Interviewer: What surface of the target does the binder cover?

Designer: A mostly helical patch on a putative pterin-4-alpha-carbinolamine dehydratase from Pseudomonadota, where charged side chains mix with small and aliphatic ones. The binder is a nanobody that meets it with its three CDR loops and part of its framework. Every structure and outcome here is computed, and none has been measured experimentally.

Interviewer: The target sequence is MSPVLAGADRAAALASLSGWVERDDGSSLFREFVFRDFAEAFAFMTQVALAAERLEHHPDWTNRWNRVEITLSTHESGGLTERDIALAHEIDRAAL

The starting nanobody is EVQLVESGGGLVQAGGSLRLSCVASGITFGDGLMAWYRQPPGNERDWVATIFRGVEAYADSVKGRFTVSRDNAKNTLYLQMNSLEPEDTATYYCWDARNAIWGQGTLVTVSS

A model of the two together, with the target as the first chain:
Amino acid sequence: MSPVLAGADRAAALASLSGWVERDDGSSLFREFVFRDFAEAFAFMTQVALAAERLEHHPDWTNRWNRVEITLSTHESGGLTERDIALAHEIDRAAL
Amino acid sequence: EVQLVESGGGLVQAGGSLRLSCVASGITFGDGLMAWYRQPPGNERDWVATIFRGVEAYADSVKGRFTVSRDNAKNTLYLQMNSLEPEDTATYYCWDARNAIWGQGTLVTVSS
């Protein structure tokens, strides 16, 4: 449903984010978060899970102790979509 | 077919407030991502605020002063700008990511 962000529109969308790194030839966004301990990392993941369900868009992620690595993509579309941007904003908010 | 038209810009003194509107014509706003950007004179276009369903995000420079909102009944996106500063002087554009369209902009000038 969501169209792939392309050209100047893609650049505009990415300009709204900081701390996220483009990967997979620009079809995904990556960010690592480090917390004080596992409890904080898991609480963060729980908040992100709730946001992901509301947005109907879910991260690809790993957690090792106090670290959470997150990759956002819209695999079906072959590129970044509005859902990736919105979820990135929610993740950043949850990390505050 | 779909057009976005910004309005509400103008000249305002520092400390003042303005509310910008972005009205869609030719289609009803969906729940897709929309955003406000601004282009200060002689500079590049900067991100201001984003709205998508229950998500609102703001650039650090406007956080706490600006509020983005959407009114489905009026097919309108708003940007409420409070505590304006001269550095907020710019042409403000709305963007609809889903339809891949931009408005033509409305000029906001903040005088000291």
């Amino acid at each position: 449903m969501s169209p792939v962000l392309a050209g100047a529109d893609r650049a505009a969308a990415l300009a709204s984010l900081s701390g996220w790194v483009e990967r997979d030839d620009g079809s995904s966004l990556f960010r690592e978060f480090v917390f004080r301990d596992f409890a904080e990392a898991f609480a963060f993941m729980t908040q992100v899970a709730l946001a992901a369900e509301r947005l109907e868009h879910h991260p690809d992620w790993t957690n090792r102790w106090n670290r959470v690595e997150i990759t956002l993509s819209t695999h079906e579309s072959g590129g970044l979509t509005e859902r990736d941007i919105a979820l990135a904003h929610e993740i950043d908010r949850a990390a505050l | 077919e779909v057009q976005l038209v910004e309005s509400g810009g103008g000249l305002v003194q520092a400390g003042g407030s303005l509310r910008l509107s972005c009205v869609a014509s030719g289609i009803t706003f969906g729940d897709g991502l929309m955003a406000w950007y601004r282009q200060p004179p002689g500079n590049e276009r900067d991100w201001v605020a984003t709205i998508f369903r229950g998500v609102e995000a703001y650039a650090d420079s406007v956080k706490g002063r600006f509020t983005v909102s959407r009114d489905n009944a009026k097919n309108t996106l708003y940007l409420q700008m409070n505590s304006l500063e001269p550095e907020d002087t710019a042409t403000y554009y709305c963007w609809d990511a889903r339809n891949a369209i931009w408005g033509q902009g409305t000029l906001v000038t903040v005088s000291s």

How do they fit together?

Designer: Numbering runs sequentially along each chain, without an antibody scheme. The binder's CDR3 and framework residues Y37 and W102 cover the target's N-terminal stretch, including P3, D9 and A12. CDR1 meets the target's E82 and I85, while CDR2 lies over its L55, A86, H89 and E90. Each candidate is compared with the reference, the best design so far, which begins as the starting nanobody.

Interviewer: What does A to L at position 97, in CDR3, do?

Designer: Predicted affinity is essentially unchanged. Alanine only grazes the target's L5, whereas leucine packs against L5, D9 and E82, and the binder's W95 gains contact with A12. However, the binder's W102 loses its hydrogen bond to D9, which may offset the extra packing. The reference keeps alanine.

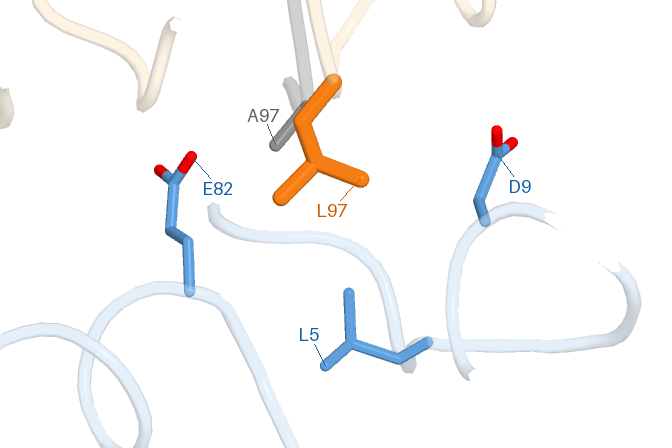
A to L at position 97 with target L5, D9 and E82; in the close-ups, the old side chain is gray, the new one orange and the target's residues blue. Throughout, dashed lines are the polar contacts of just the one model drawn; the text counts only contacts that most of the models share.

Interviewer: And A to G at the same position?

Designer: Predicted affinity decreases sharply, and the candidate has no reliable binding pose. Losing a faint contact with the target's L5 hardly explains that. Glycine may loosen the CDR3 backbone enough to disturb its neighbors. Alanine stays.

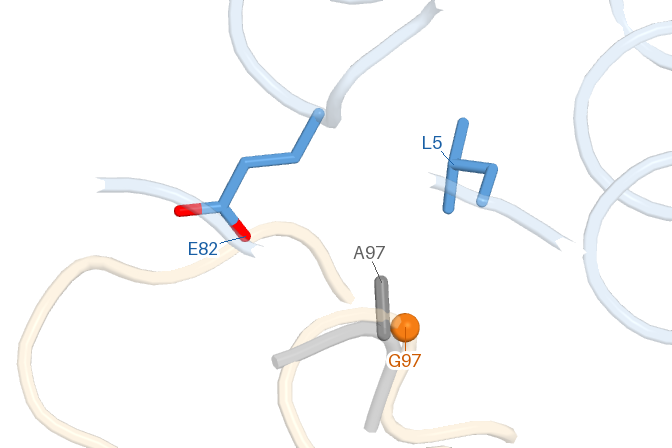
A to G at position 97, with target L5 and E82.

Interviewer: What about A to Y at position 57, in CDR2?

Designer: This mutation is predicted to stabilize the complex. Alanine packs only against the target's H89. Tyrosine extends over H89, E90 and R93 and hydrogen-bonds to E90. The binder's V55 gives up its packing on the target's L55 and E90, but a broad ring with a polar tip seems to more than compensate. This candidate becomes the reference.

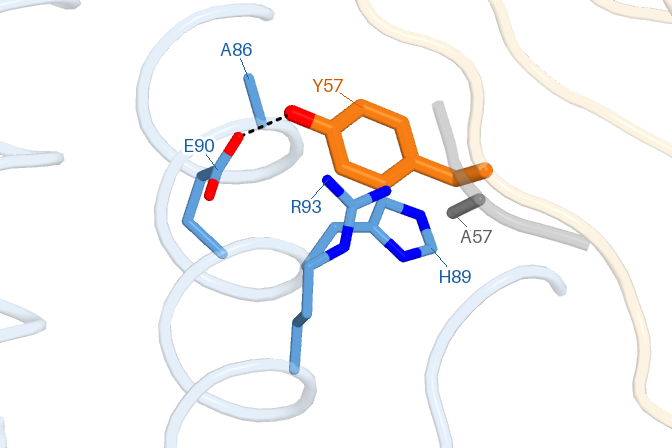
A to Y at position 57, with target A86, H89, E90 and R93.

Interviewer: How does A to G at position 100, in CDR3, fare?

Designer: Predicted affinity holds about level. Both residues merely brush the target's D9, so the methyl group apparently contributes little, and the loop seems to tolerate glycine here. The mutation is not carried forward.

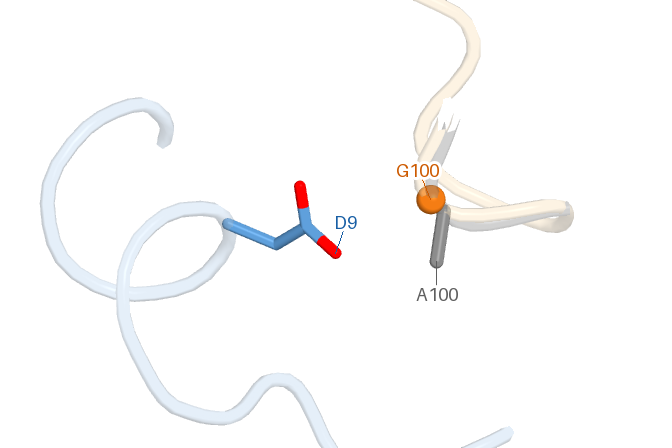
A to G at position 100, with target D9.

Interviewer: What happens with F to W at position 52, in CDR2?

Designer: It is predicted to destabilize the complex severely, leaving no dependable pose. Phenylalanine sits against the target's L55, E82 and A86. The larger double ring of tryptophan probably cannot fit among them without displacing the loop. The reference keeps phenylalanine.

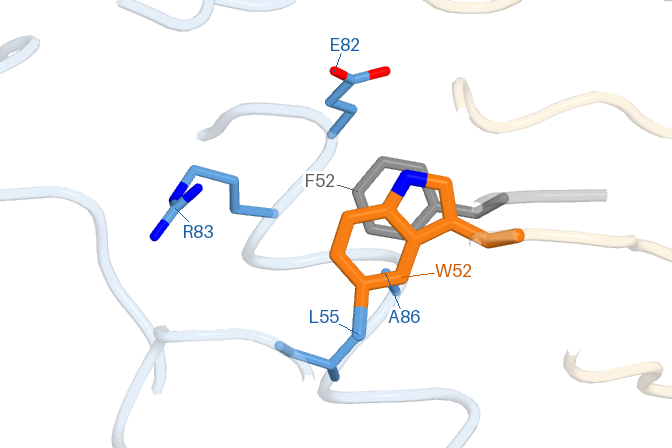
F to W at position 52, with target L55, E82, R83 and A86.

Interviewer: And F to Y there?

Designer: Predicted affinity increases. Tyrosine packs on the same target residues, L55, E82 and A86, with no new hydrogen bond to explain the gain. Elsewhere, the binder's R53 is no longer close to the target's R83, which may relieve repulsion between two positive charges. Y52 joins Y57 in the reference.

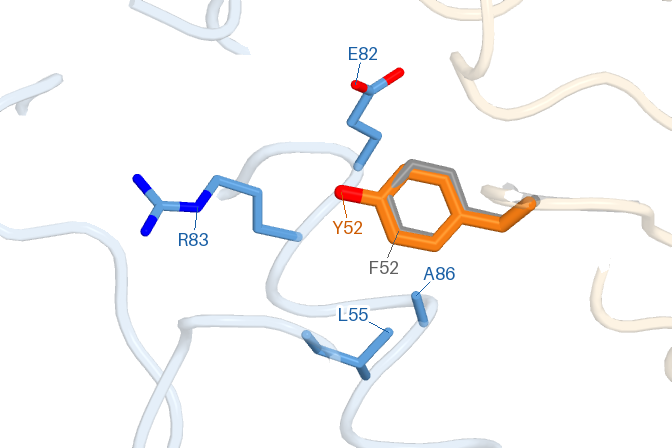
F to Y at position 52, with target L55, E82, R83 and A86.

Interviewer: What does Y to W at position 57 do?

Designer: The mutation is predicted to stabilize the complex. Tryptophan retains the packing on the target's H89 and E90 and the hydrogen bond to E90, now donated by a ring nitrogen, while trading R93 for A86. The binder's R53 also forms a salt bridge with the target's E56, giving up its packing on L55 and a hydrogen bond to the backbone of R54. Either the ring's fit or that rearrangement could account for the gain. The reference now carries Y52 and W57.

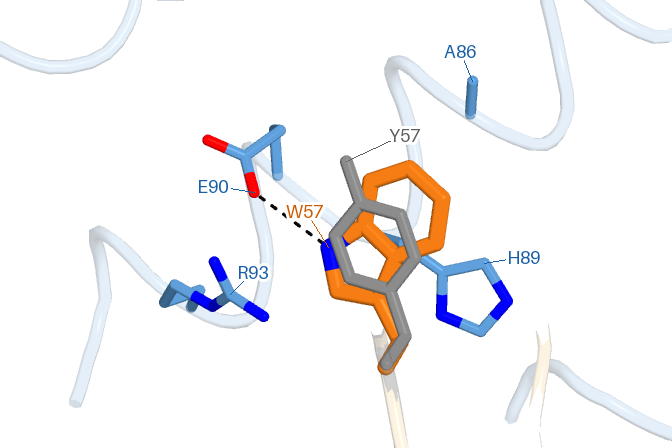
Y to W at position 57, with target A86, H89, E90 and R93.

Interviewer: How about W to K at position 57?

Designer: Predicted affinity decreases steeply, and no credible pose emerges. Lysine might in principle pair with the target's E90, but it lacks the flat face that covers A86 and H89. Since alanine gave a workable complex, losing the ring may not be the whole story: a positive charge near the target's R93 could also hurt. Tryptophan stays.

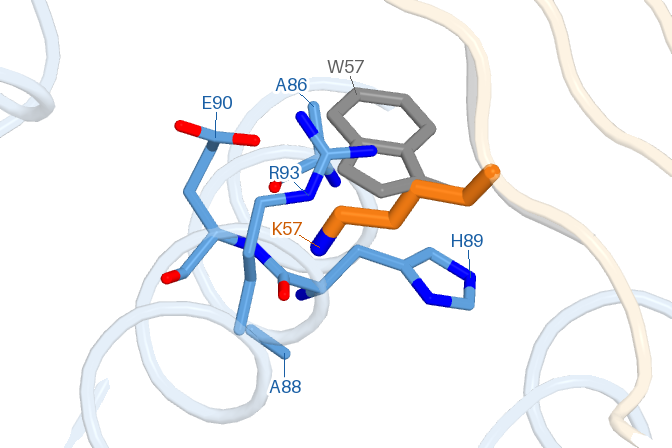
W to K at position 57, laid onto the earlier design's pose, with target A86, A88, H89, E90 and R93.

Interviewer: What comes of V to A at position 55, in CDR2?

Designer: There is no appreciable change in predicted affinity. In this reference, valine only skims the target's E90 and R93, and alanine skims E90. There seems to be little packing to lose. Valine is retained.

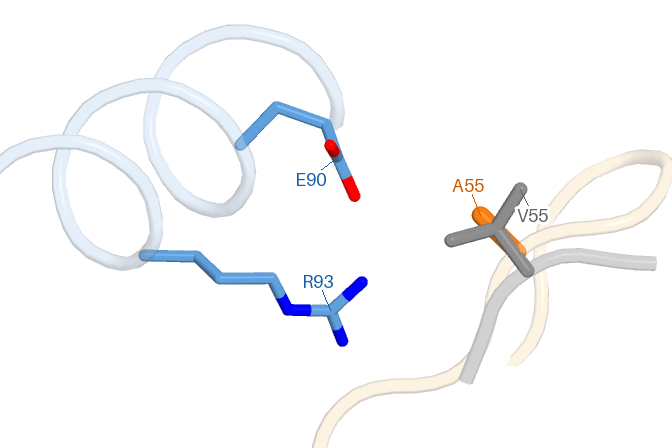
V to A at position 55, with target E90 and R93.

Interviewer: And A to S at position 97?

Designer: The complex is predicted to be about as stable as before. In place of alanine's light touch on the target's L5, serine hydrogen-bonds to E82, and the binder's R98 gains packing on E82. The new bond may do little more than replace bonds to water. Alanine remains.

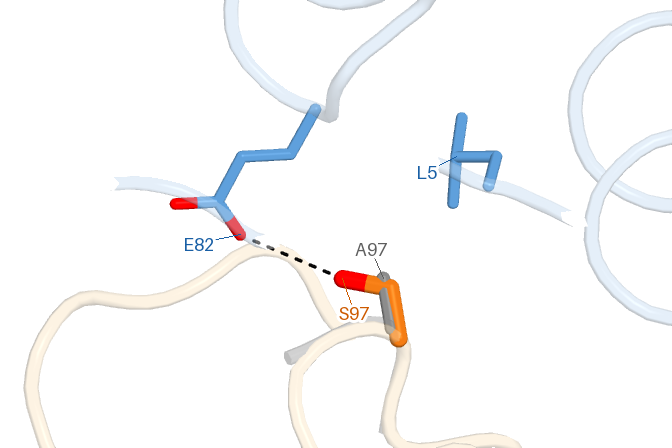
A to S at position 97, with target L5 and E82.

Interviewer: What about A to K at position 100?

Designer: Predicted affinity stays much the same. Alanine grazes the target's D9, while lysine packs on P3 and forms no salt bridge with D9. With glycine also tolerated, this position looks peripheral. The reference is unchanged.

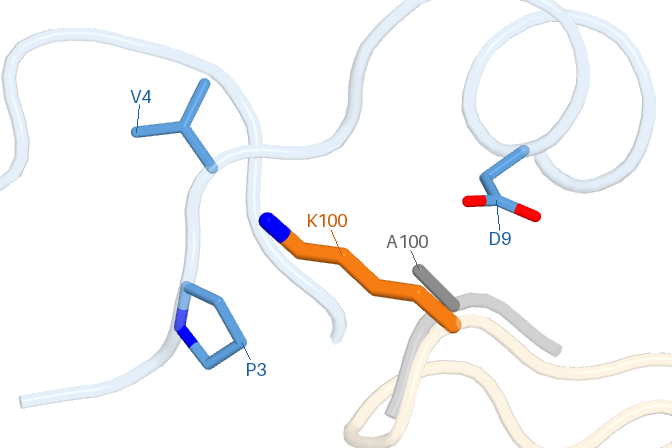
A to K at position 100, with target P3, V4 and D9.

Interviewer: How does T to E at position 50, in CDR2, turn out?

Designer: It is predicted to destabilize the complex. Threonine has only marginal contact with the target's H89. Glutamate hydrogen-bonds to both S16 and H89, while the binder's W95 loses its packing on L5. Stripping water from a carboxylate is costly, and those bonds may not repay it. Threonine stays.

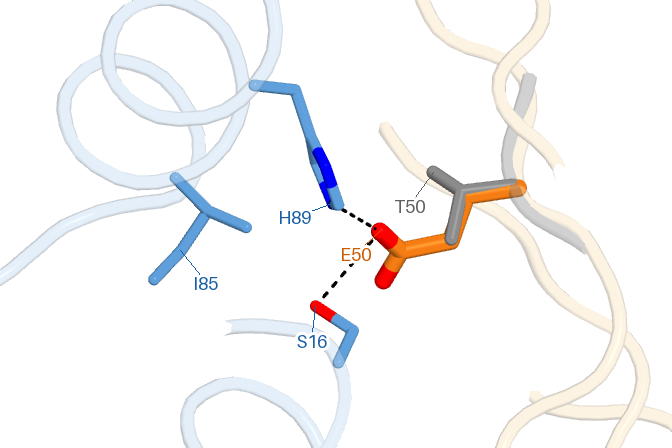
T to E at position 50, with target S16, I85 and H89.

Interviewer: What does E to Q at the binder's position 56, in CDR2, do?

Designer: Predicted affinity barely moves. Both residues hydrogen-bond to the target's R93 through their own backbone, which presumably explains why the side chain's charge matters so little. The reference keeps glutamate.

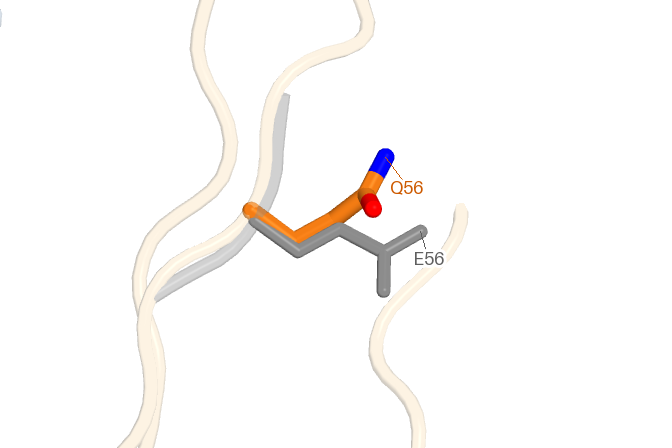
E to Q at binder position 56, with no target residue close enough to be drawn.

Interviewer: And Y to L at position 52?

Designer: A large decrease in predicted affinity follows, with no trustworthy pose. Leucine is hydrophobic, but shorter and branched, and probably cannot reproduce the ring's fit against the target's L55, E82 and A86. Given tryptophan's result, this spot seems to select for a single six-membered ring. Tyrosine is kept.

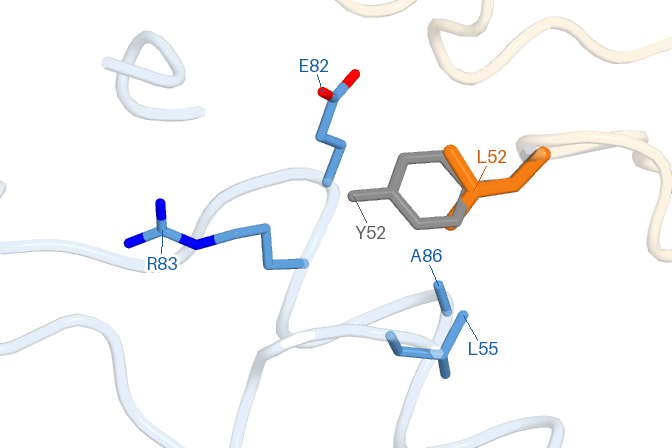
Y to L at position 52, laid onto the earlier design's pose, with target L55, E82, R83 and A86.

Interviewer: What happens with G to S at position 32, in CDR1?

Designer: The effect on predicted affinity is negligible. Serine, like glycine, only brushes the target's E82. The binder's R98 picks up packing on E82, apparently to little benefit. Glycine stays.

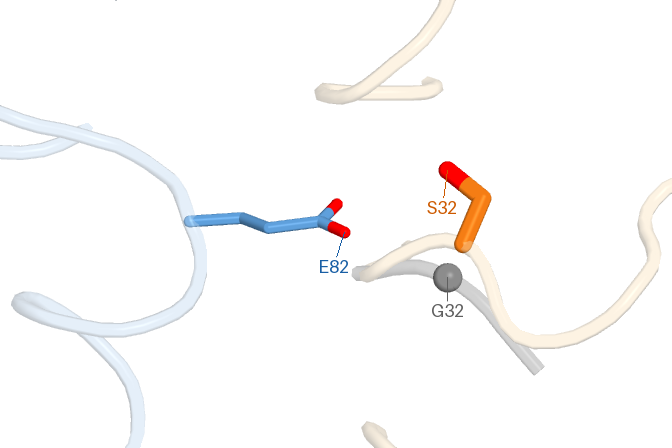
G to S at position 32, with target E82.

Interviewer: How about L to Q at position 33, also in CDR1?

Designer: This is predicted to destabilize the complex greatly, and the binder cannot be placed with confidence. Leucine packs on the target's E82 and I85, and its backbone hydrogen-bonds to E82. Glutamine could offer the same backbone, so the likelier problem is a polar amide against the nonpolar I85. Leucine remains.

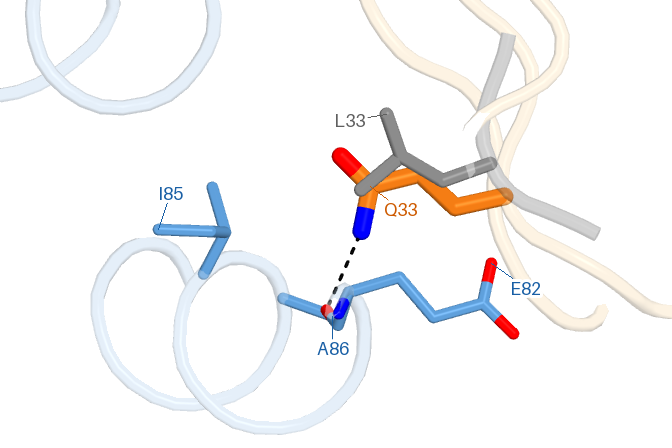
L to Q at position 33, with target E82, I85 and A86.

Interviewer: And W to K at position 95, in CDR3?

Designer: Predicted affinity decreases drastically, with no convincing pose. Tryptophan packs across the target's L5, D9 and A13 and hydrogen-bonds to D9. Lysine complements the charge of D9, but its thin, flexible chain probably cannot replace that broad packing. The mutation is discarded.

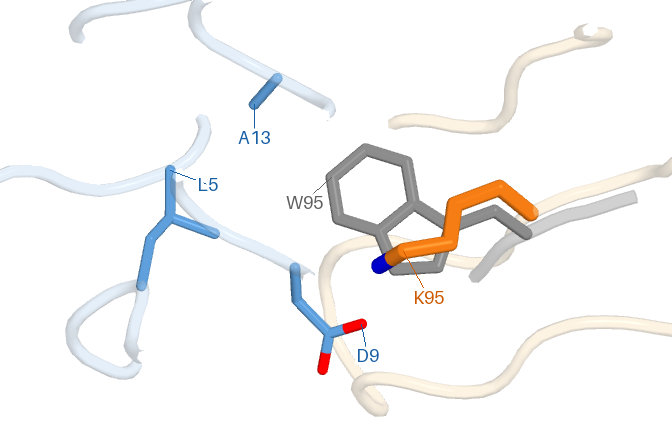
W to K at position 95, with target L5, D9 and A13.

Interviewer: Which design is best overall?

Designer: The one carrying F to Y at position 52 and A to W at position 57. Its predicted affinity is far higher than that of the starting nanobody, and its modelled interface is confident.

Its sequence is EVQLVESGGGLVQAGGSLRLSCVASGITFGDGLMAWYRQPPGNERDWVATIYRGVEWYADSVKGRFTVSRDNAKNTLYLQMNSLEPEDTATYYCWDARNAIWGQGTLVTVSS

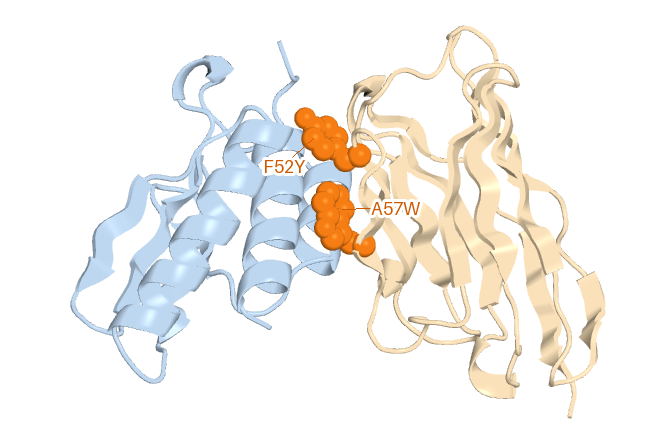
The whole final complex, with the target pale blue, the binder pale orange and the side chains that differ from the start as orange spheres.

Interviewer: So what does this target want from a binder?

Designer: The predictions favor aromatic rings matched to each spot. At binder position 52, they prefer tyrosine, then phenylalanine, against the target's L55, E82 and A86. At position 57, they prefer tryptophan, then tyrosine, covering H89 and hydrogen-bonding to E90. They also favor keeping the binder's L33 against I85 and its W95 across L5, D9 and A13.

The binder's Y37, W47 and W102 add packing, and its R53 and R98 form salt bridges with the target's E56 and E82, although none of these is tested by mutation. Binder positions 32, 55, 56 and 100 accept the replacements tried, and position 97 accepts leucine or serine, all without clear gain.

The predictions argue against lysine at binder positions 57 and 95, glutamine at 33, tryptophan or leucine at 52, glutamate at 50 and glycine at 97. On this charged surface, they favor well-fitted packing over simply adding a charge or another hydrogen bond.